Q: The target is an SCP-2 sterol transfer family protein from Actinocorallia, possibly a single domain of it: MAKHAFLSAAWLDAVDALRPEWPEPPAELAGLLINLIVKGGPDGDVQVHTNSGVVARGLDASATTTVTVPFEVAERLYVKNDPSLVMTAIMSGDLTIEGDSAQVMALIGVQGEPTAEQLAFQRKIQDLTA

The starting design is a 76-residue minibinder: SNGFIMTIYEALATIVILALLAEPVKKKGLEPTEKEIRDFLEKVFEKLKKIKNPEESPELVQELIDEFVEELKKKQ

Backbone model:
């Protein structure tokens, strides 16, 4: 399987190809609509949104909340499982929540162990990531 | 090893909690260590697992942030 840099255009295309395989999202996220901007990736900033736990490319104009995160933080947490530079990211100013912060609290409430399907999907994402 | 695999939802939750922590840490000029932040996150998620009513999660997280900030102030 070809590997792509995290959040590159090719990576996003490869992840989109996996959309039919996306496992059922946590029920706690039903109706949750949040925009996410990842700043400073290999092909520039990345704009996505999550709707009821399903992530898709682009911003959704109906969302009232935007979370912004530096690429380095997203990569270290999600790809490398390495929080070691979180302090630097906190100091950067690009780790913010704008708009209705109450919307993001649903994400904090998702606490169950991942399902086997969610872990298998996560491994597929890891396998296509350089 | 890969004994720990973070799902997208766990990553998003962590990002949100860190974003909420970032404001008071920057405003007050605090400098938590990596270990202190990791221990804080573990405490937050452990307490959130025990909560029965998810609508109480925002208040709990804010209380834990306030407590952590006060502990940092005493050490700095």
């Amino acid at each position: 399987m070809a590997k792509h840099a995290f959040l590159s255009a090719a990576w996003l295309d490869a992840v989109d190809a996996l959309r039919p395989e996306w496992p059922e999202p946590p029920a706690e996220l039903a109706g949750l609509l949040i925009n996410l901007i990842v700043k400073g990736g290999p092909d520039g900033d990345v704009q996505v949104h999550t709707n009821s736990g399903v992530v898709a490319r682009g911003l959704d104009a109906s969302a009232t909340t935007t979370v912004t995160v530096p690429f380095e933080v997203a990569e270290r947490l999600y790809v490398k499982n390495d929080p070691s530079l979180v302090m630097t990211a906190i100091m950067s100013g690009d780790l913010t929540i704008e708009g209705d912060s109450a919307q993001v609290m649903a994400l904090i409430g998702v606490q169950g162990e991942p399902t086997a399907e969610q872990l298998a999907f996560q491994r597929k994402i890891q396998d296509l990531t350089a | 090893s890969n004994g720990f695999i973070m799902t997208i939802y766990e990553a998003l939750a962590t990002i949100v909690i860190l974003a909420l922590l970032a404001e008071p840490v920057k405003k007050k000029g605090l400098e938590p260590t990596e270990k202190e932040i990791r221990d804080f996150l573990e405490k937050v998620f452990e307490k959130l697992k025990k909560i029965k009513n998810p609508e109480e999660s925002p208040e709990l997280v804010q209380e834990l942030i306030d407590e952590f900030v006060e502990e940092l102030k005493k050490k700095q």

How does it sit?

A: All structures and binding outcomes here are computed predictions, not measurements. The binder's first helix lies along a largely hydrophobic target surface that includes Leu77, Tyr78, Ile97, Leu107 and Ile108. Its opening loop and other two helices add surrounding contacts.

Q: The first mutant combines I5V and S57T. Binder Ile5, in the loop, touches target Gln122, while Ser57, in the third helix, grazes target Gly109. Is binding preserved?

A: Yes, essentially preserved in the prediction, so the starting design remains the current lead. Valine keeps target Gln122 and adds Gln126, and threonine meets Ile108, without evident benefit.

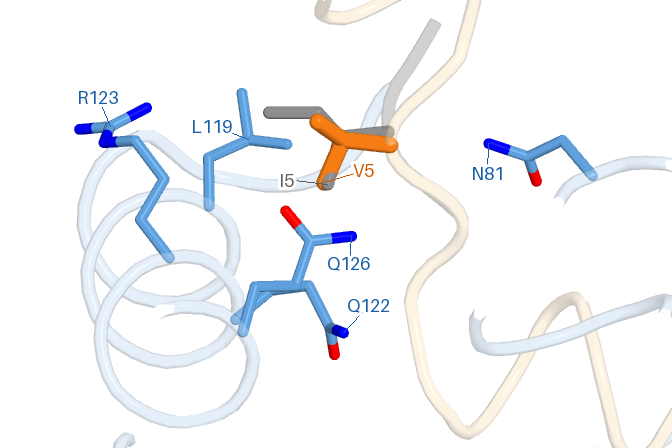
I5V near target Gln122 and Gln126, with the old side chain gray, the new one orange and target residues blue. These views use one predicted model apiece and draw its polar contacts as dashes; the description keeps to bonds found in a majority of the models.

Q: Binder Lys26, in the first helix, brushes target Ile90 through Gly93. How does K26F change binding?

A: It boosts predicted binding and is carried forward. The phenylalanine finds no steady partner, and some packing on target Ile90 and Met105 disappears, so the contacts don't explain the gain.

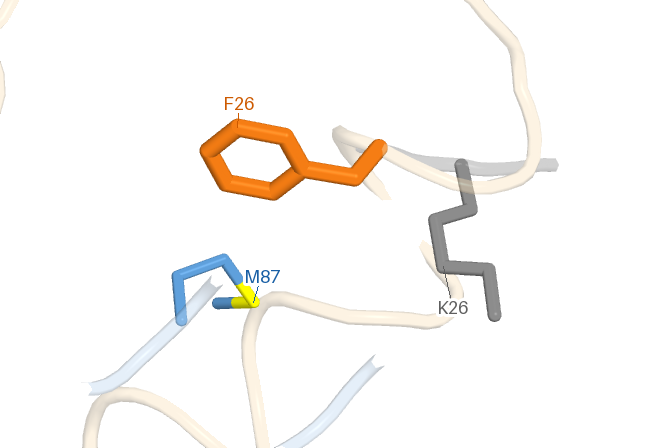
K26F near target Met87, with the old binder laid onto the new pose.

Q: Is S57N, replacing the serine that grazes target Gly109, likely to make the binder stickier?

A: No, likely less sticky. Asparagine makes no lasting contact, and binder Pro58 loses target Met105. It may suit this helix less well than serine or threonine.

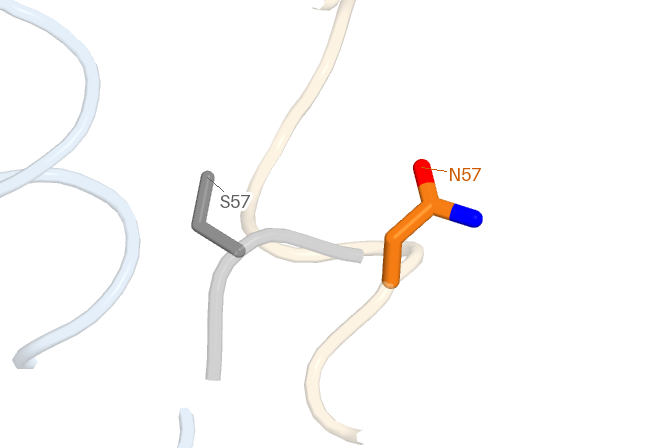
S57N, with the old binder laid onto the new pose.

Q: Binder Ala11, in the first helix, rests against target Tyr78. Is binding preserved with A11I?

A: No, predicted binding is reduced. Isoleucine meets the same tyrosine, perhaps with too little room for its branched side chain.

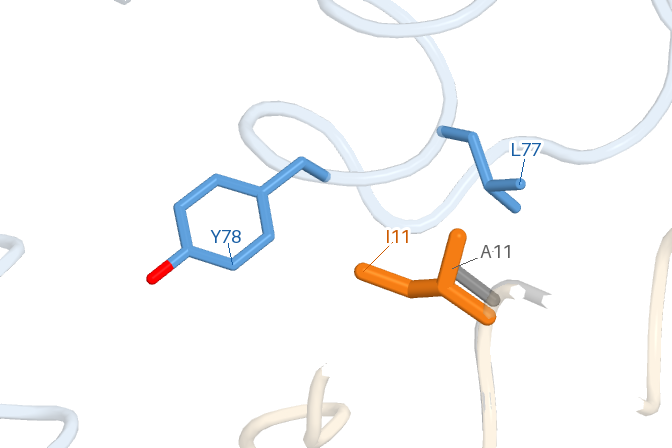
A11I beside target Leu77 and Tyr78.

Q: In that helix, Tyr9 touches target Leu29 and hydrogen-bonds to Gly53's backbone, Leu12 meets target Leu107, and Ile15 meets target Leu77. What do Y9F, L12S and I15M do together?

A: They erode modelled binding. Phenylalanine loses the Gly53 bond, serine hydrogen-bonds to target Tyr78, and methionine shifts to target Leu95. Losing tyrosine's hydroxyl or leucine's bulk could matter, but neither is isolated.

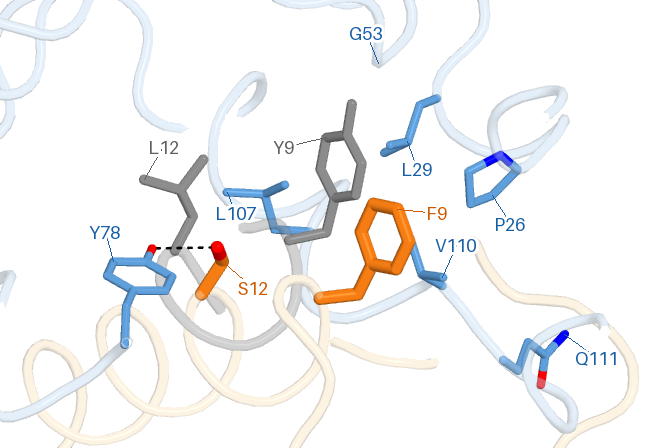
Y9F and L12S among target Leu29, Gly53, Tyr78 and Leu107.

Q: Binder Ala19, in the first helix, contacts target Ile97, and Glu34, in the second, contacts target Ser84. Is A19V with E34P likely to be stickier?

A: Yes, likely stickier, and both join K26F in the current lead. Valine reaches target Ile90, while proline has no steady partner. Fuller hydrophobic packing may help, though either replacement could be responsible.

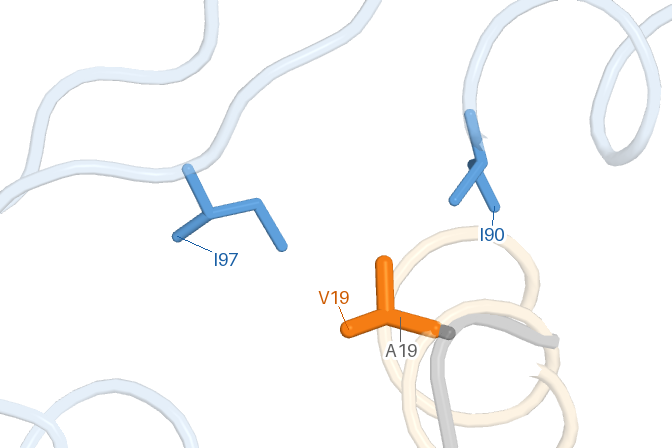
A19V near target Ile90 and Ile97.

Q: Binder Phe4, in the loop, leans on target Asn81. Does binding survive F4G?

A: Yes, it is predicted to be essentially preserved, and the current lead stands. Glycine only skims Asn81, suggesting the ring contributes little.

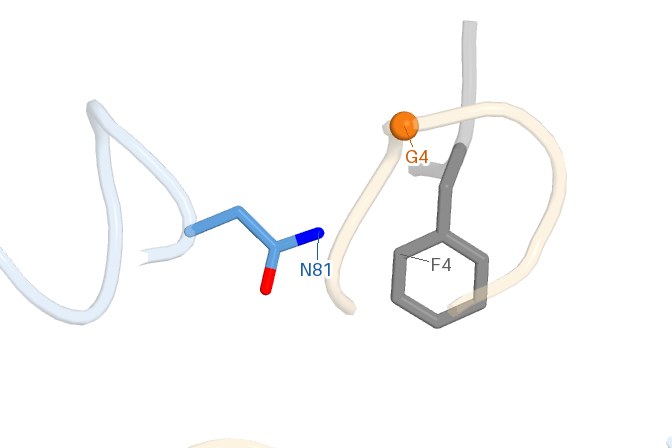
F4G beside target Asn81.

Q: Binder Ile15 now contacts target Leu77, Leu95 and Ile97. In the binder's second helix, Phe45 and Leu48 touch target Gln111, and the leucine also meets Ile108. How do I15V, F45A and L48Q change binding?

A: They erode it in the prediction. Valine keeps only Leu95, alanine hardly reaches Gln111, and glutamine hydrogen-bonds to Ile108's backbone. That bond probably cannot repay the combined loss of hydrophobic packing.

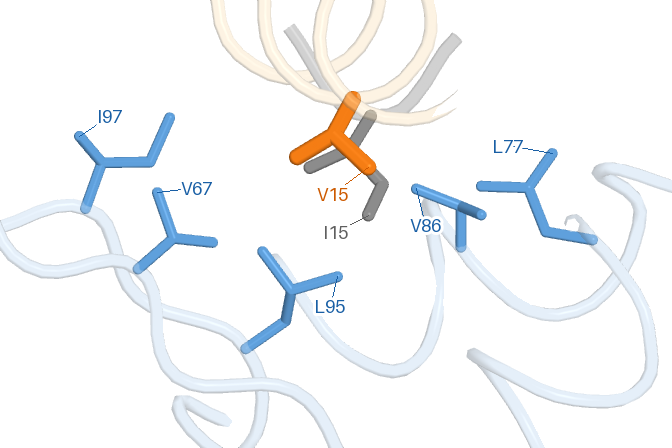
I15V among target Leu77, Leu95 and Ile97.

Q: Binder Ile8, in the first helix, nestles against target Thr50, Gly53, Val55 and Tyr78. Is I8N likely to be stickier?

A: No, likely less sticky. Asparagine merely brushes Val55 and Tyr78, and its polar amide seems a poor match for that patch.

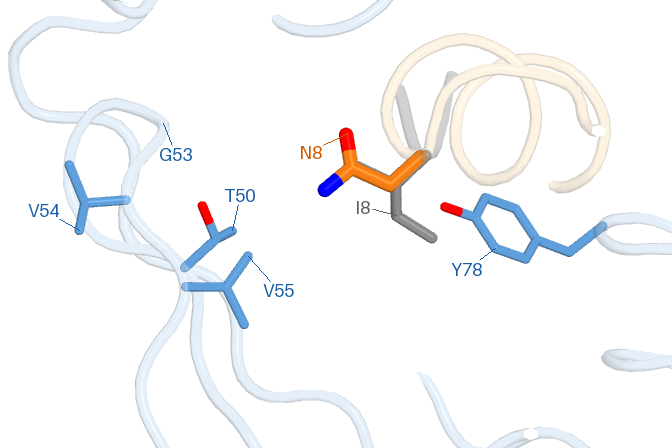
I8N among target Thr50, Gly53, Val55 and Tyr78.

Q: Binder Lys27, late in the first helix, touches target Met91. Is binding preserved with K27L?

A: Yes, computed binding is essentially preserved, and the replacement is not kept. Leucine loses the Met91 contact, which appears dispensable from this position.

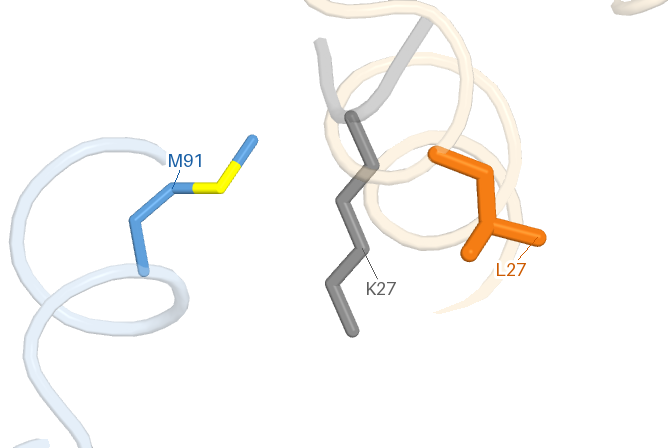
K27L near target Met91.

Q: How does L48H alone change binding, given that leucine's contacts with target Ile108 and Gln111?

A: It erodes predicted binding. Histidine retains Ile108 but loses Gln111. Along with the earlier glutamine mutant, this suggests a preference for a nonpolar side chain.

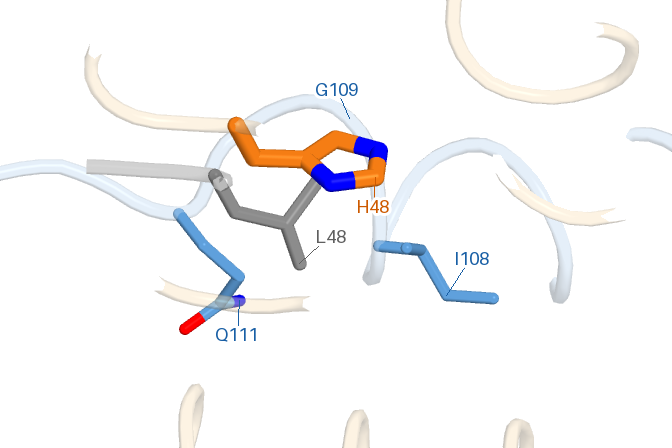
L48H beside target Ile108, Gly109 and Gln111.

Q: In the binder's first helix, Leu12 now touches target Ile34 and Leu107, and Ala13 touches target Gln111. Is L12R with A13L likely to be stickier?

A: No, likely far less sticky. No reliable bound arrangement emerges, so new contacts cannot be described. Burying arginine's charge among hydrophobic residues is a plausible cause, though the added leucine could also crowd the interface.

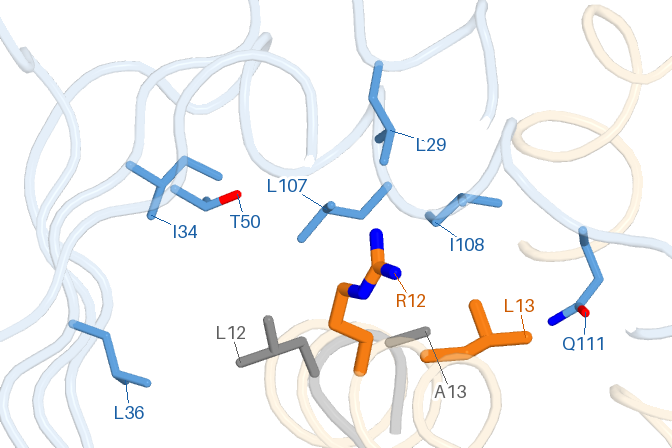
L12R and A13L with target Ile34, Leu107 and Gln111.

Q: Binder Leu18, also in that helix, lies against target Val86 and Met87, and binder Phe45 against target Gln111. Is binding preserved with L18F and F45E?

A: No, it is predicted to fall. The new phenylalanine adds target Pro83, but glutamate scarcely reaches Gln111. Lost packing at binder position 45 or crowding at 18 might account for it.

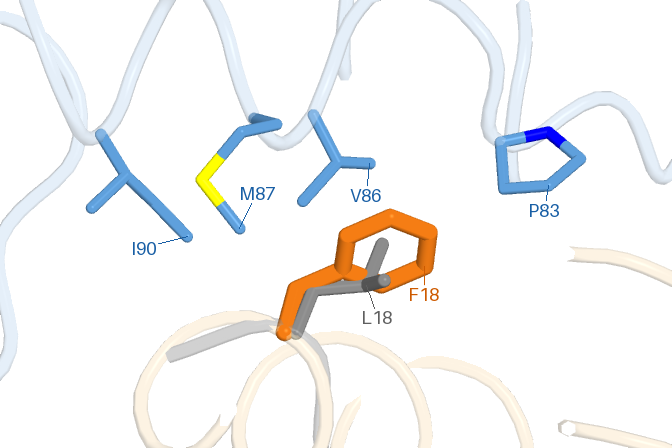
L18F among target Pro83, Val86 and Met87.

Q: Binder Ile8 occupies the patch around target Val55, Ala11 now touches target Leu77, and Leu20, further along the binder helix, has no steady partner. What do I8Y, A11I and L20W do?

A: They weaken modelled binding. Tyrosine keeps target Thr50 and Val55 but loses Gly53 and Tyr78, isoleucine adds Tyr78, and tryptophan reaches Met105 and Ile108. Binder Met6 and Tyr9 lose contacts, so the extra bulk may disturb the fit.

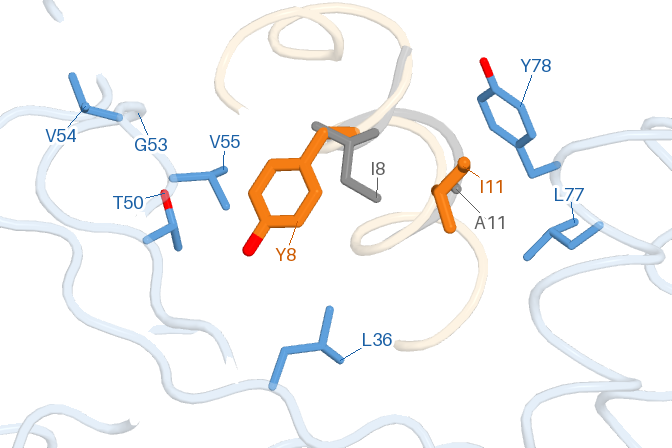
I8Y and A11I among target Thr50, Val55, Leu77 and Tyr78.

Q: Binder Glu63, in the third helix, has no stable target contact. Is E63K likely to be stickier?

A: No, likely unchanged, so the current lead stays. Lysine also finds no partner, probably leaving the reversed charge too distant to matter.

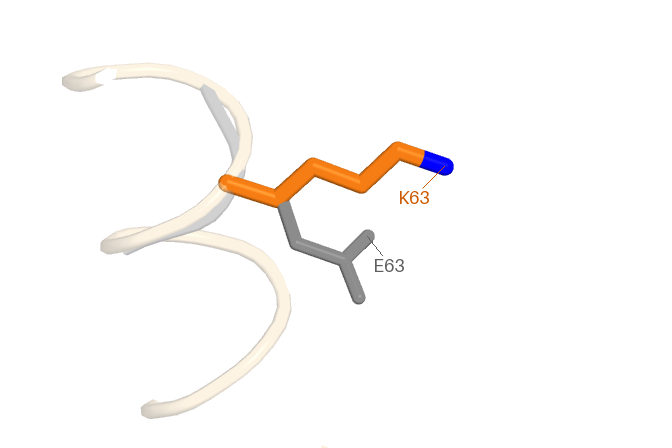
E63K, with no target residue close enough to draw.

Q: Binder Phe4 touches target Asn81, Phe26 now touches target Met87 and Met91, and Ile37, in the binder's second helix, lacks a steady partner. Is binding preserved with F4G, F26M and I37T?

A: Preserved and improved in the prediction, so all three are kept. Glycine skims Asn81, methionine holds Met91, and threonine has no lasting contact. Binder Val25 gains target Met87 and Met91, and binder Asn2 gains target Pro114. Flexible methionine may let the helix settle, but only F4G has a mutant of its own, and that is neutral.

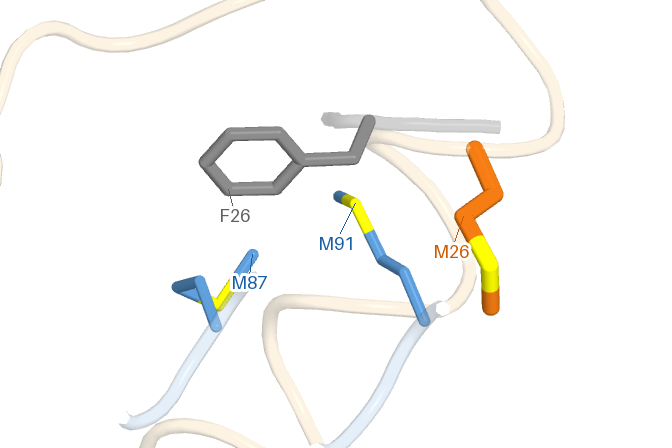
F26M beside target Met87 and Met91.

Q: Which design is best overall?

A: The one carrying F4G, A19V, K26M, E34P and I37T, which has a confidently modelled interface and is predicted to bind far better than the start: SNGGIMTIYEALATIVILVLLAEPVMKKGLEPTPKETRDFLEKVFEKLKKIKNPEESPELVQELIDEFVEELKKKQ

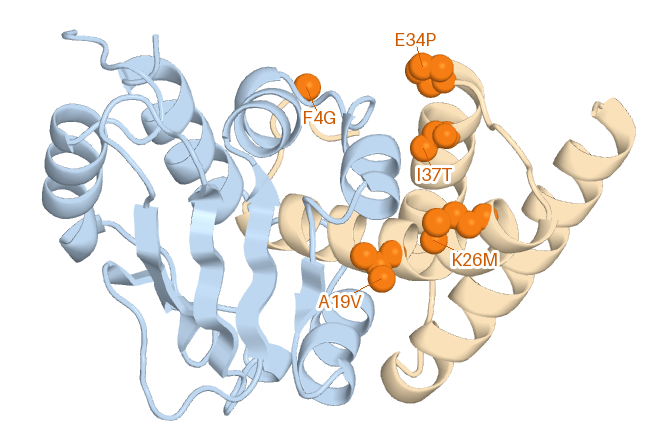
The final complex, with the target pale blue, the binder pale orange and side chains that differ from the start as orange spheres.

Q: What does this target want from a binder?

A: The predictions favor a closely fitting hydrophobic first helix. That means binder Leu12 against target Leu107, Ile15 against target Leu77, Leu95 and Ile97, Leu18 against target Val86 and Met87, and Val19 against target Ile90 and Ile97. They also favor keeping binder Ile8, a small Ala11, and Tyr9 with its hydrogen bond to target Gly53.

Around that core, nonpolar binder residues Met26, Phe45 and Leu48 cover target Met91, Gln111 and Ile108, while binder Arg38 and Lys49 form salt bridges with target Asp82 and Glu113. Binder positions 4, 27 and 63 tolerate the replacements tried. The predictions disfavor polar side chains at 8 and 48, bulk at 11 and asparagine at 57. Polar residues at 12, and losing Ile15 or Phe45, also look unfavorable, though that evidence comes only from combined replacements.